# Fitting a minibinder to a flavodoxin-like domain

A leucine on one of the target's helices lay against three side chains of the starting binder, forming a hydrophobic center for a site that also included histidines and charged patches. The target was a flavodoxin-like domain-containing protein from Microbacteriaceae, and the binder was a helical protein of 70 residues.

Target sequence: MKIVIVYESMFGNTRQIAEAIAEAEKDLALVSVVNVNEITPAVLANADAVIVGAPTHAHSLSRPETRAEAAKEASDPEQGLTLEPKASETGVREWLASKPDVPAYFAAFDTRADVPRVLSGAASAKIDRKLLKLGAKRLVDAESFLVKDNRLERDEQDRAAAWGLRVAQAAEKQLAHAR

Starting binder: MDEKERIRAELAEQFQPDVPMDKERSEELFEALAARYRALGGTAEELFDYLAERIPGFAIRWQRAVLGYQ

Predicted starting complex, target first:
């Protein structure tokens, strides 16, 4: 079974979640972790399931202006931020808008501020909806992982590992029944 | 004007670019209006999309003032 994790990350938090998911799935699947700007149709066509993750920017997926503003924040040495590779390029919003040919099965996650969801929203809700419209089937409910002061909250990587195991187990069951 | 339109208009007025965005006030205002909007069958996502589409710089201001960066 092959799973591809497609992620967008500004300051590393979403990448760390993607990596924790991949590690938790390694005994059930061949897992590839790919930046959204590096994903190709060939990698997607070879995967049995796709996991898509992105940071939440004001209730939604990032926009060019919010990515540009985050990059400006990182250029200020007093902020102590390190911008991820390709963070200022395109994001999951633009990638999903291109209507990629995705695997039959998916799961979505996001990172978001540690505040009530009504204030932050969850980018994974947008990802989930868009992947359903592309014809993919949800493996498990979308999940959010919490960030405070530009760092994952305690236990979020453990939560990602548990969620990732549930995704891989659900994919295994679906592929067993797809005959 | 229906009540959902009133809520959208009130939020838009409070978040105009020339109105300072105070974190605590903005959280309280948005939560209160979002609760009323949801009681009418709407969603907080709809309100954010409405503001982000109509108000220049809203998403950047909200991210910076209320949420911080991830």
């Amino acid at each position: 079974m092959k799973i591809v994790i497609v992620y967008e990350s500004m300051f590393g938090n979403t990448r760390q979640i993607a990596e924790a998911i991949a590690e938790a799935e390694k005994d059930l699947a061949l897992v590839s972790v790919v930046n959204v700007n590096e994903i190709t149709p060939a990698v997607l066509a070879n995967a049995d399931a796709v996991i898509v993750g992105a940071p939440t920017h004001a209730h939604s997926l990032s926009r060019p202006e919010t990515r540009a503003e985050a990059a400006k924040e990182a250029s200020d040495p007093e902020q102590g931020l390190t911008l991820e590779p390709k963070a200022s390029e395109t994001g999951v919003r633009e990638w999903l808008a291109s209507k990629p040919d995705v695997p039959a099965y998916f799961a979505a996650f996001d990172t978001r501020a540690d505040v009530p969801r009504v204030l932050s929203g969850a980018a994974s809700a947008k990802i989930d909806r868009k992947l359903l419209k592309l014809g993919a089937k949800r493996l498990v409910d979308a999940e959010s992982f919490l960030v405070k002061d530009n760092r994952l909250e305690r236990d979020e990587q453990d939560r990602a590992a548990a969620w990732g195991l549930r995704v891989a187990q659900a994919a295994e069951k679906q592929l067993a029944h797809a005959r | 004007m229906d009540e959902k339109e009133r809520i959208r208009a009130e939020l838009a007025e409070q978040f105009q670019p020339d109105v300072p965005m105070d974190k605590e006030r903005s959280e309280e205002l948005f939560e209160a209006l979002a609760a009323r909007y949801r009681a009418l069958g709407g969603t907080a996502e709809e309100l954010f999309d409405y503001l982000a589409e109509r108000i220049p710089g809203f998403a950047i201001r909200w991210q910076r003032a209320v949420l911080g960066y991830q």

All structures and binding effects described here came from computer prediction, not from experiment. Each variant was built on the best design so far and compared with it.

## The histidine loop

The first variant was Q63Y/L67V, in binder helix 4. Gln63 had packed against the target's His57 and hydrogen-bonded to the backbone of Ala58, while Leu67 had rested on the target's Ala113 and Ser120. The pair probably impaired binding and was dropped. Tyr63 reached His57 and Thr66 but lacked the hydrogen bond, and the shorter Val67 only grazed the target. Either loss could have been responsible.

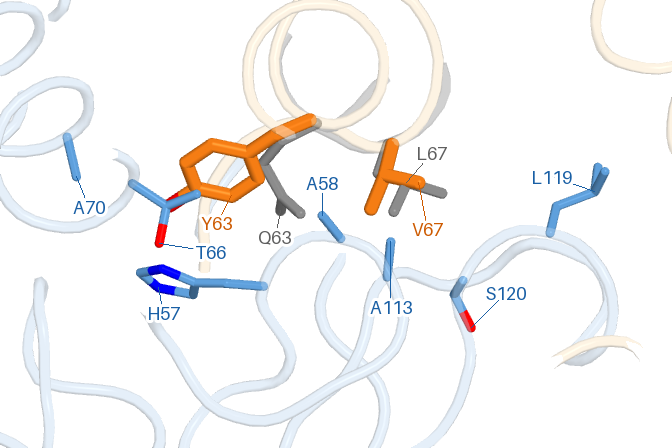
Q63Y/L67V near the target's His57, Ala58 and Ala113, with old side chains gray, new ones orange and target residues blue. These views use one predicted model apiece and draw its polar contacts as dashes; the text follows the consensus of the predictions, so the two can differ.

Q63P replaced the same hydrogen-bonding glutamine on its own. With this edit, predicted affinity fell sharply, and Gln63 stayed. No reliable bound arrangement emerged. Proline cannot donate a hydrogen bond and tends to disrupt helices, so it may have cost both the contact and the structure around it.

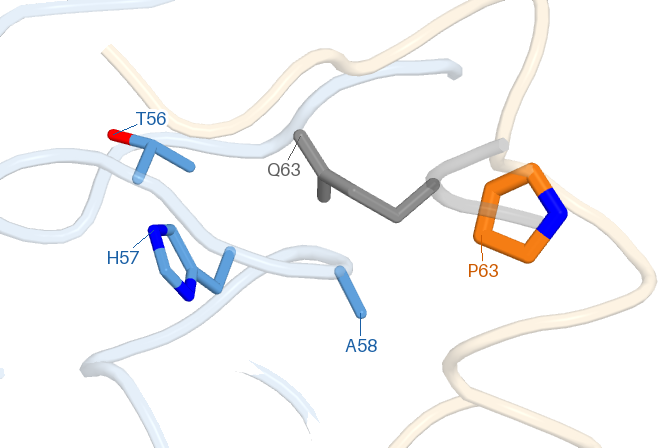
Q63P beside the target's Thr56, His57 and Ala58.

## The hydrophobic patch and the binder's tail

E31Q altered a helix 2 glutamate that lay on the target's Val118 and Leu119. The predicted affinity of this variant came out ahead, and it became the best design so far. Gln31 touched the same residues, so the benefit may have come from removing a negative charge beside nonpolar side chains.

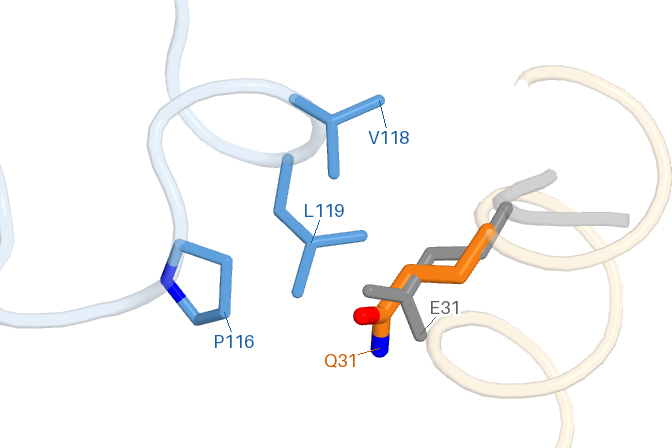
E31Q beside the target's Val118 and Leu119.

In L33F/Y69W, Leu33 had made no lasting target contact, whereas Tyr69, in the binder's tail, had touched the target's Phe11, His57, Glu69, Ala70 and Glu73. Recognition of the target was predicted to improve, and both edits were kept. Trp69 retained those partners and added Thr66, while Phe33 remained out of contact. The larger ring plausibly covered more surface, although neither edit was tried alone.

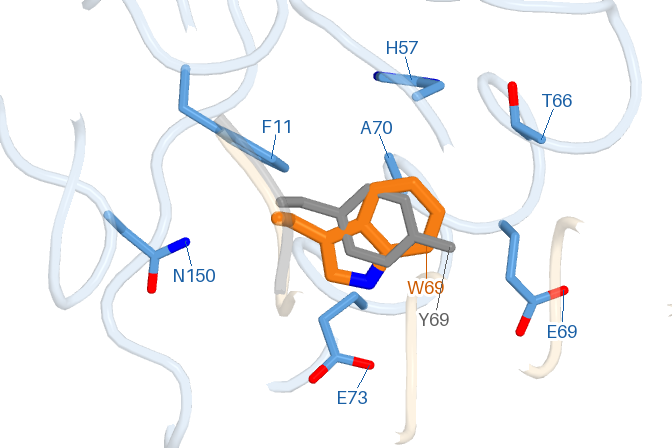
Y69W among the target's Phe11, His57, Thr66 and Glu73.

## Helix 3 and its neighbors

R38E/E45G/F48Q changed three binder residues. Arg38 had brushed the target's Val118, Glu45 had formed salt bridges with Lys126 and Arg129, and Phe48 had packed against Ala58 and His59. This variant was expected to fall behind the best design so far and was discarded. Glu38 had no stable partner, Gly45 lost the salt bridges, and Gln48 kept only His59. Lost charge pairing, lost aromatic packing and glycine's poor helix propensity could all have contributed.

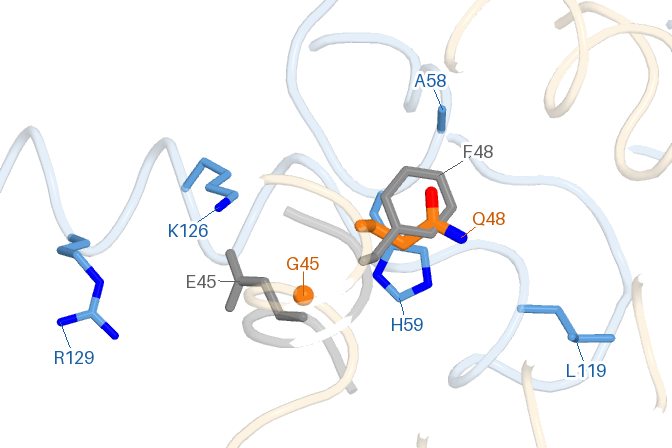
E45G/F48Q near the target's His59, Lys126 and Arg129.

F48Y/L67E added a hydroxyl to the ring that lay on the target's Ala58 and His59, and replaced the leucine on Ala113 and Ser120. Prediction placed it far below the best design so far, and it was set aside. Tyr48 kept the ring's partners, but Glu67 made only glancing contacts, and the binder's Asp49 lost its salt bridge to Lys126. A carboxylate may have suited the leucine's site poorly, though the hydroxyl could also have been at fault.

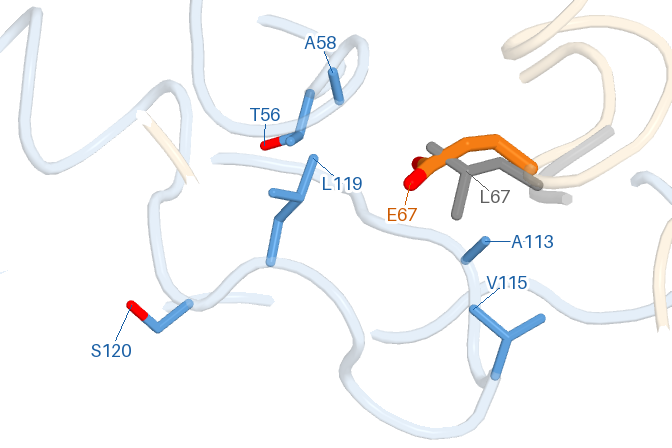
L67E near the target's Thr56, Ala58 and Ala113.

## Around the target's Leu119

F30Y/A59N involved Phe30, which had packed against the target's Val118 and Leu119, and Ala59, which had skimmed Ala58. The pair probably made no appreciable difference to binding and was not adopted. Tyr30 kept the same partners, and Asn59 added only faint contacts, suggesting room for polar groups that found little to do.

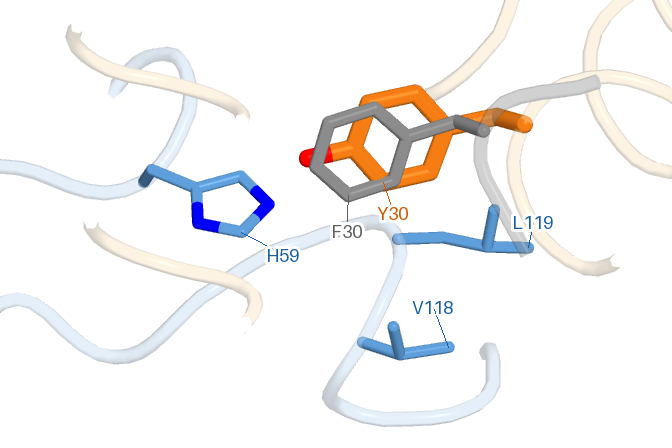
F30Y beside the target's Val118 and Leu119.

D2S/F30M/A65V again replaced the phenylalanine on the target's Val118 and Leu119, along with Asp2 and Ala65, neither of which had a regular target partner. With these edits, predicted affinity rose, and all three were carried forward. Met30 touched only Leu119, and Ser2 and Val65 stayed out of contact. The binder's Phe48 traded Ala58 for Leu119, and its Ile60 and Trp62 picked up Thr66 and Ala58, respectively. A subtle repacking may have helped, but no single edit could be credited.

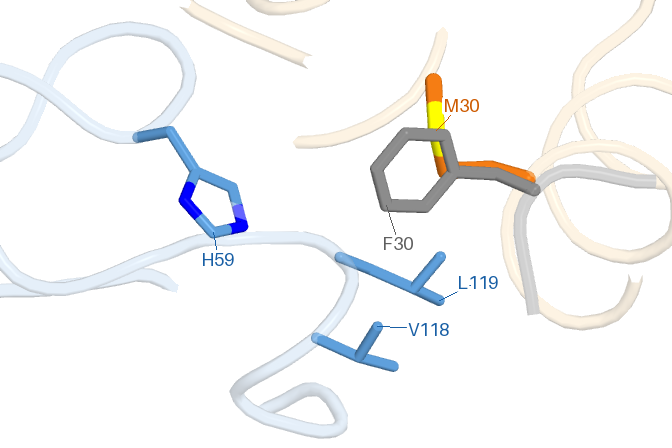
F30M near the target's His59, Val118 and Leu119.

M30F/W62F restored phenylalanine in place of the methionine on the target's Leu119. It also shrank Trp62, which had packed against Ala58 and Leu119 and hydrogen-bonded to the Leu119 backbone. Computed affinity came out about even, so Met30 and Trp62 remained. Phe30 regained Val118, whereas Phe62 lost the hydrogen bond and most of its packing. Either these effects offset each other, or the tryptophan mattered less than its contacts implied.

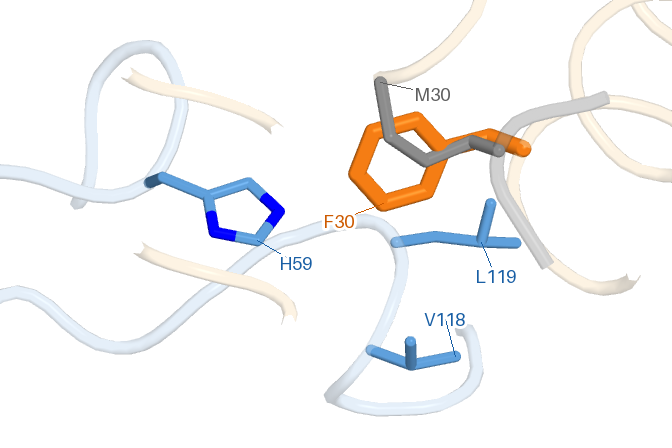
M30F near the target's His59, Val118 and Leu119.

M30L/Q63Y/W69Y combined changes to Met30 on the target's Leu119, Gln63 at His57 and Ala58, and Trp69, which had spread from Phe11 to Glu73 and made a backbone hydrogen bond with Asn150. Recognition was predicted to deteriorate greatly, and the variant was rejected. The binder shifted on the target: Leu30 lost contact, Tyr63 bonded to Glu73 instead of Ala58, and Tyr69 moved to Leu119. Since tyrosine had earlier sat beside Phe11, losing the Gln63 hydrogen bond was a plausible trigger, though not an isolated one.

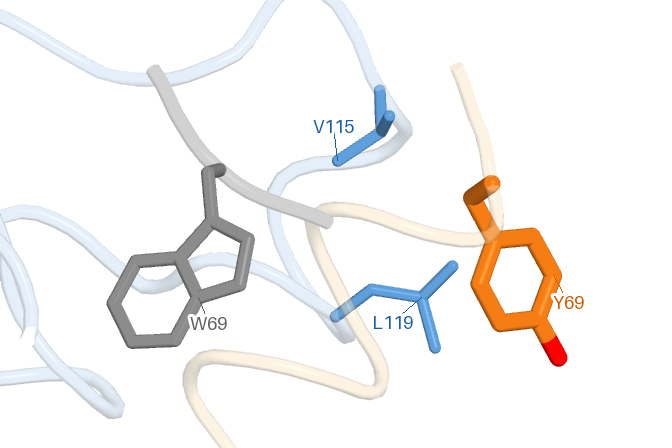
W69Y near the target's Val115 and Leu119, with the old binder superimposed on the new pose.

## Side chains of helices 3 and 4

R54E reversed the charge of a helix 3 residue with no persistent target contact. It was expected to finish level with the best design so far and was not kept. Glu54 also had no partner, so the charge was presumably too remote to matter.

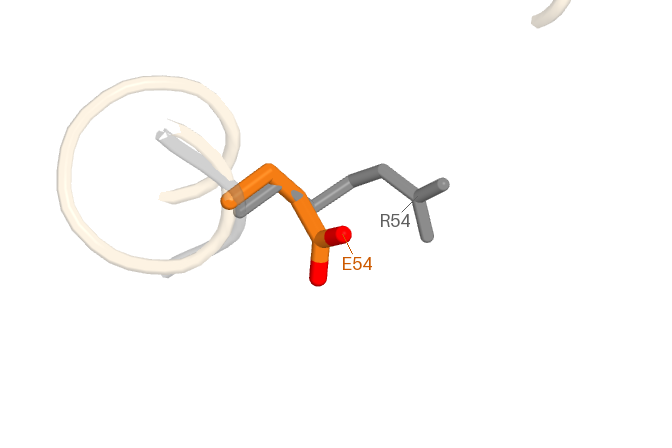
R54E, with no target residue close enough to be drawn.

A44S added a hydroxyl to an alanine that had packed against the target's Val118. Prediction placed it alongside the best design so far, and Ala44 stayed. Ser44 hydrogen-bonded to the target's His59 instead, apparently exchanging one modest contact for another.

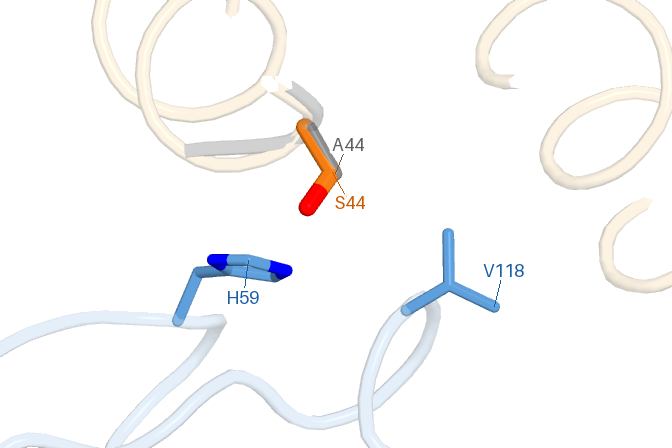
A44S near the target's His59 and Val118.

R64M removed an arginine that had formed a salt bridge with the target's Glu69. The edit probably left binding much the same and was not retained. Met64 packed against that glutamate, perhaps making up for a charge pair that water had already weakened.

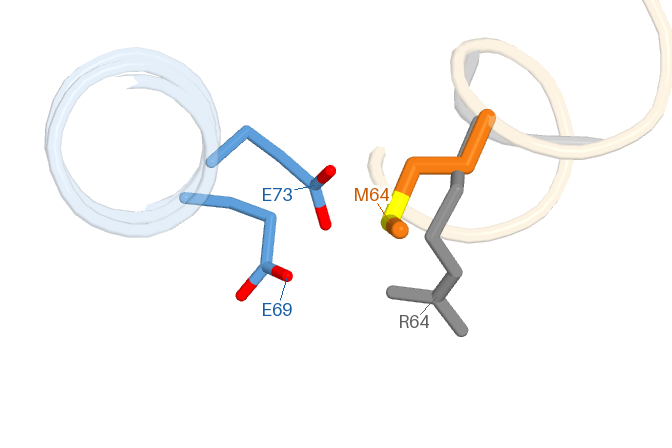
R64M near the target's Glu69 and Glu73.

F48L replaced the ring that by then touched the target's His59 and Leu119. With this edit, predicted affinity dropped steeply, so Phe48 was preserved. Leu48 kept His59 but no longer reached Leu119. Hydrophobicity alone seemed insufficient, and the size and flat shape of the ring were likely important.

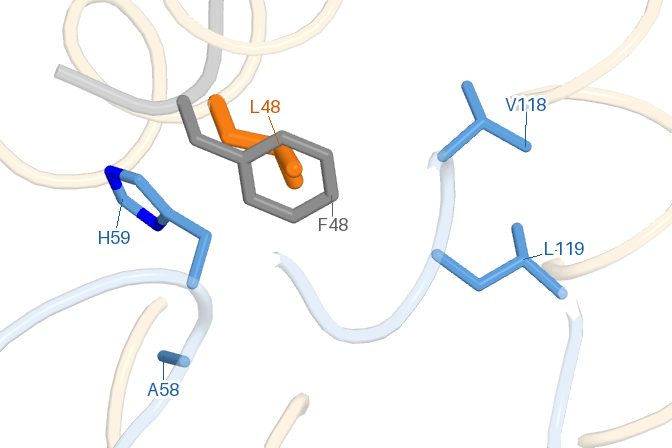
F48L among the target's Ala58, His59, Val118 and Leu119.

## The face of helix 2

Q31R put a positive charge in place of the glutamine on the target's Leu119. Its computed affinity came out about even, and Gln31 remained. Arg31 packed against the same leucine. Together with E31Q, this suggested that the position disfavored negative charge rather than charge in general.

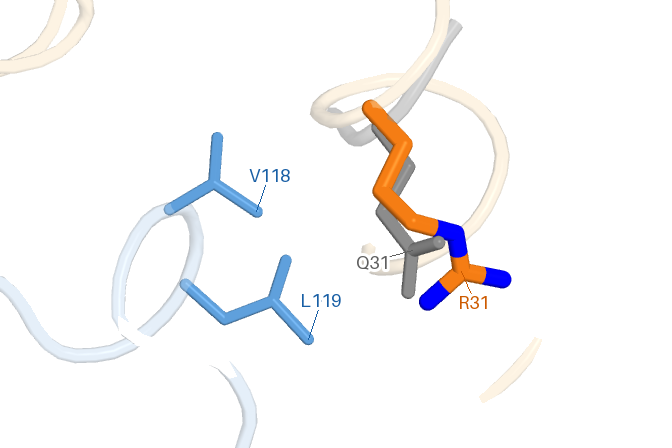
Q31R beside the target's Val118 and Leu119.

E27P replaced another helix 2 residue that lay on the target's Leu119. Recognition was predicted to continue essentially unaltered, and the edit was left out. Pro27 kept the contact, and the binder's Gln31 regained Val118. Proline was perhaps tolerated here, unlike at position 63, because the glutamate had made no hydrogen bond to the target.

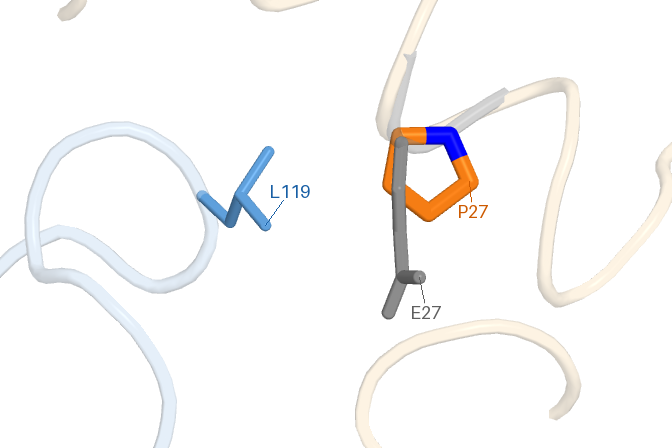
E27P beside the target's Leu119.

## What the target favored

The best design overall carried D2S/F30M/E31Q/L33F/A65V/Y69W. It had a confidently modelled interface and was predicted to bind far better than the starting design.

Final binder: MSEKERIRAELAEQFQPDVPMDKERSEELMQAFAARYRALGGTAEELFDYLAERIPGFAIRWQRVVLGWQ

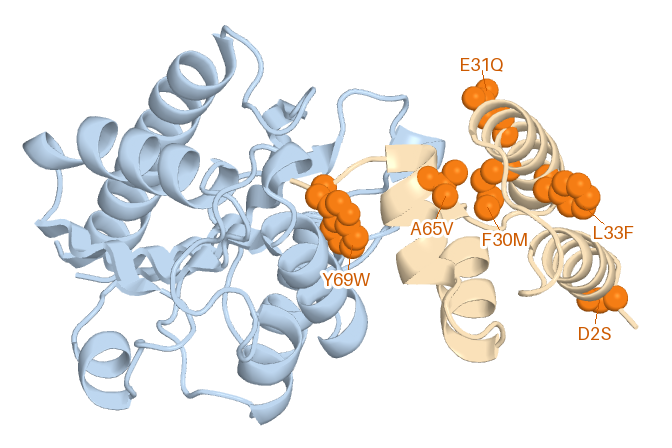
The final complex, with the target pale blue, the binder pale orange and side chains that differ from the start as orange spheres.

The predictions favored phenylalanine at binder position 48, spanning the target's His59 and Leu119, and glutamine at 63, bonded to the Ala58 backbone. At 31 they preferred glutamine or arginine to glutamate. On less direct evidence from combined edits, they favored tryptophan at 69 beside the target's Phe11, leucine at 67 against Ala113, and acidic residues at 45 and 49 facing the Lys126 and Arg129 patch.

Binder positions 27, 44, 54 and 64 tolerated the substitutions tried, and position 30 accommodated methionine or an aromatic ring. The clearest edits to avoid were leucine at 48 and proline at 63. Every variant that replaced Phe48, Gln63 or Leu67 was predicted to bind less well.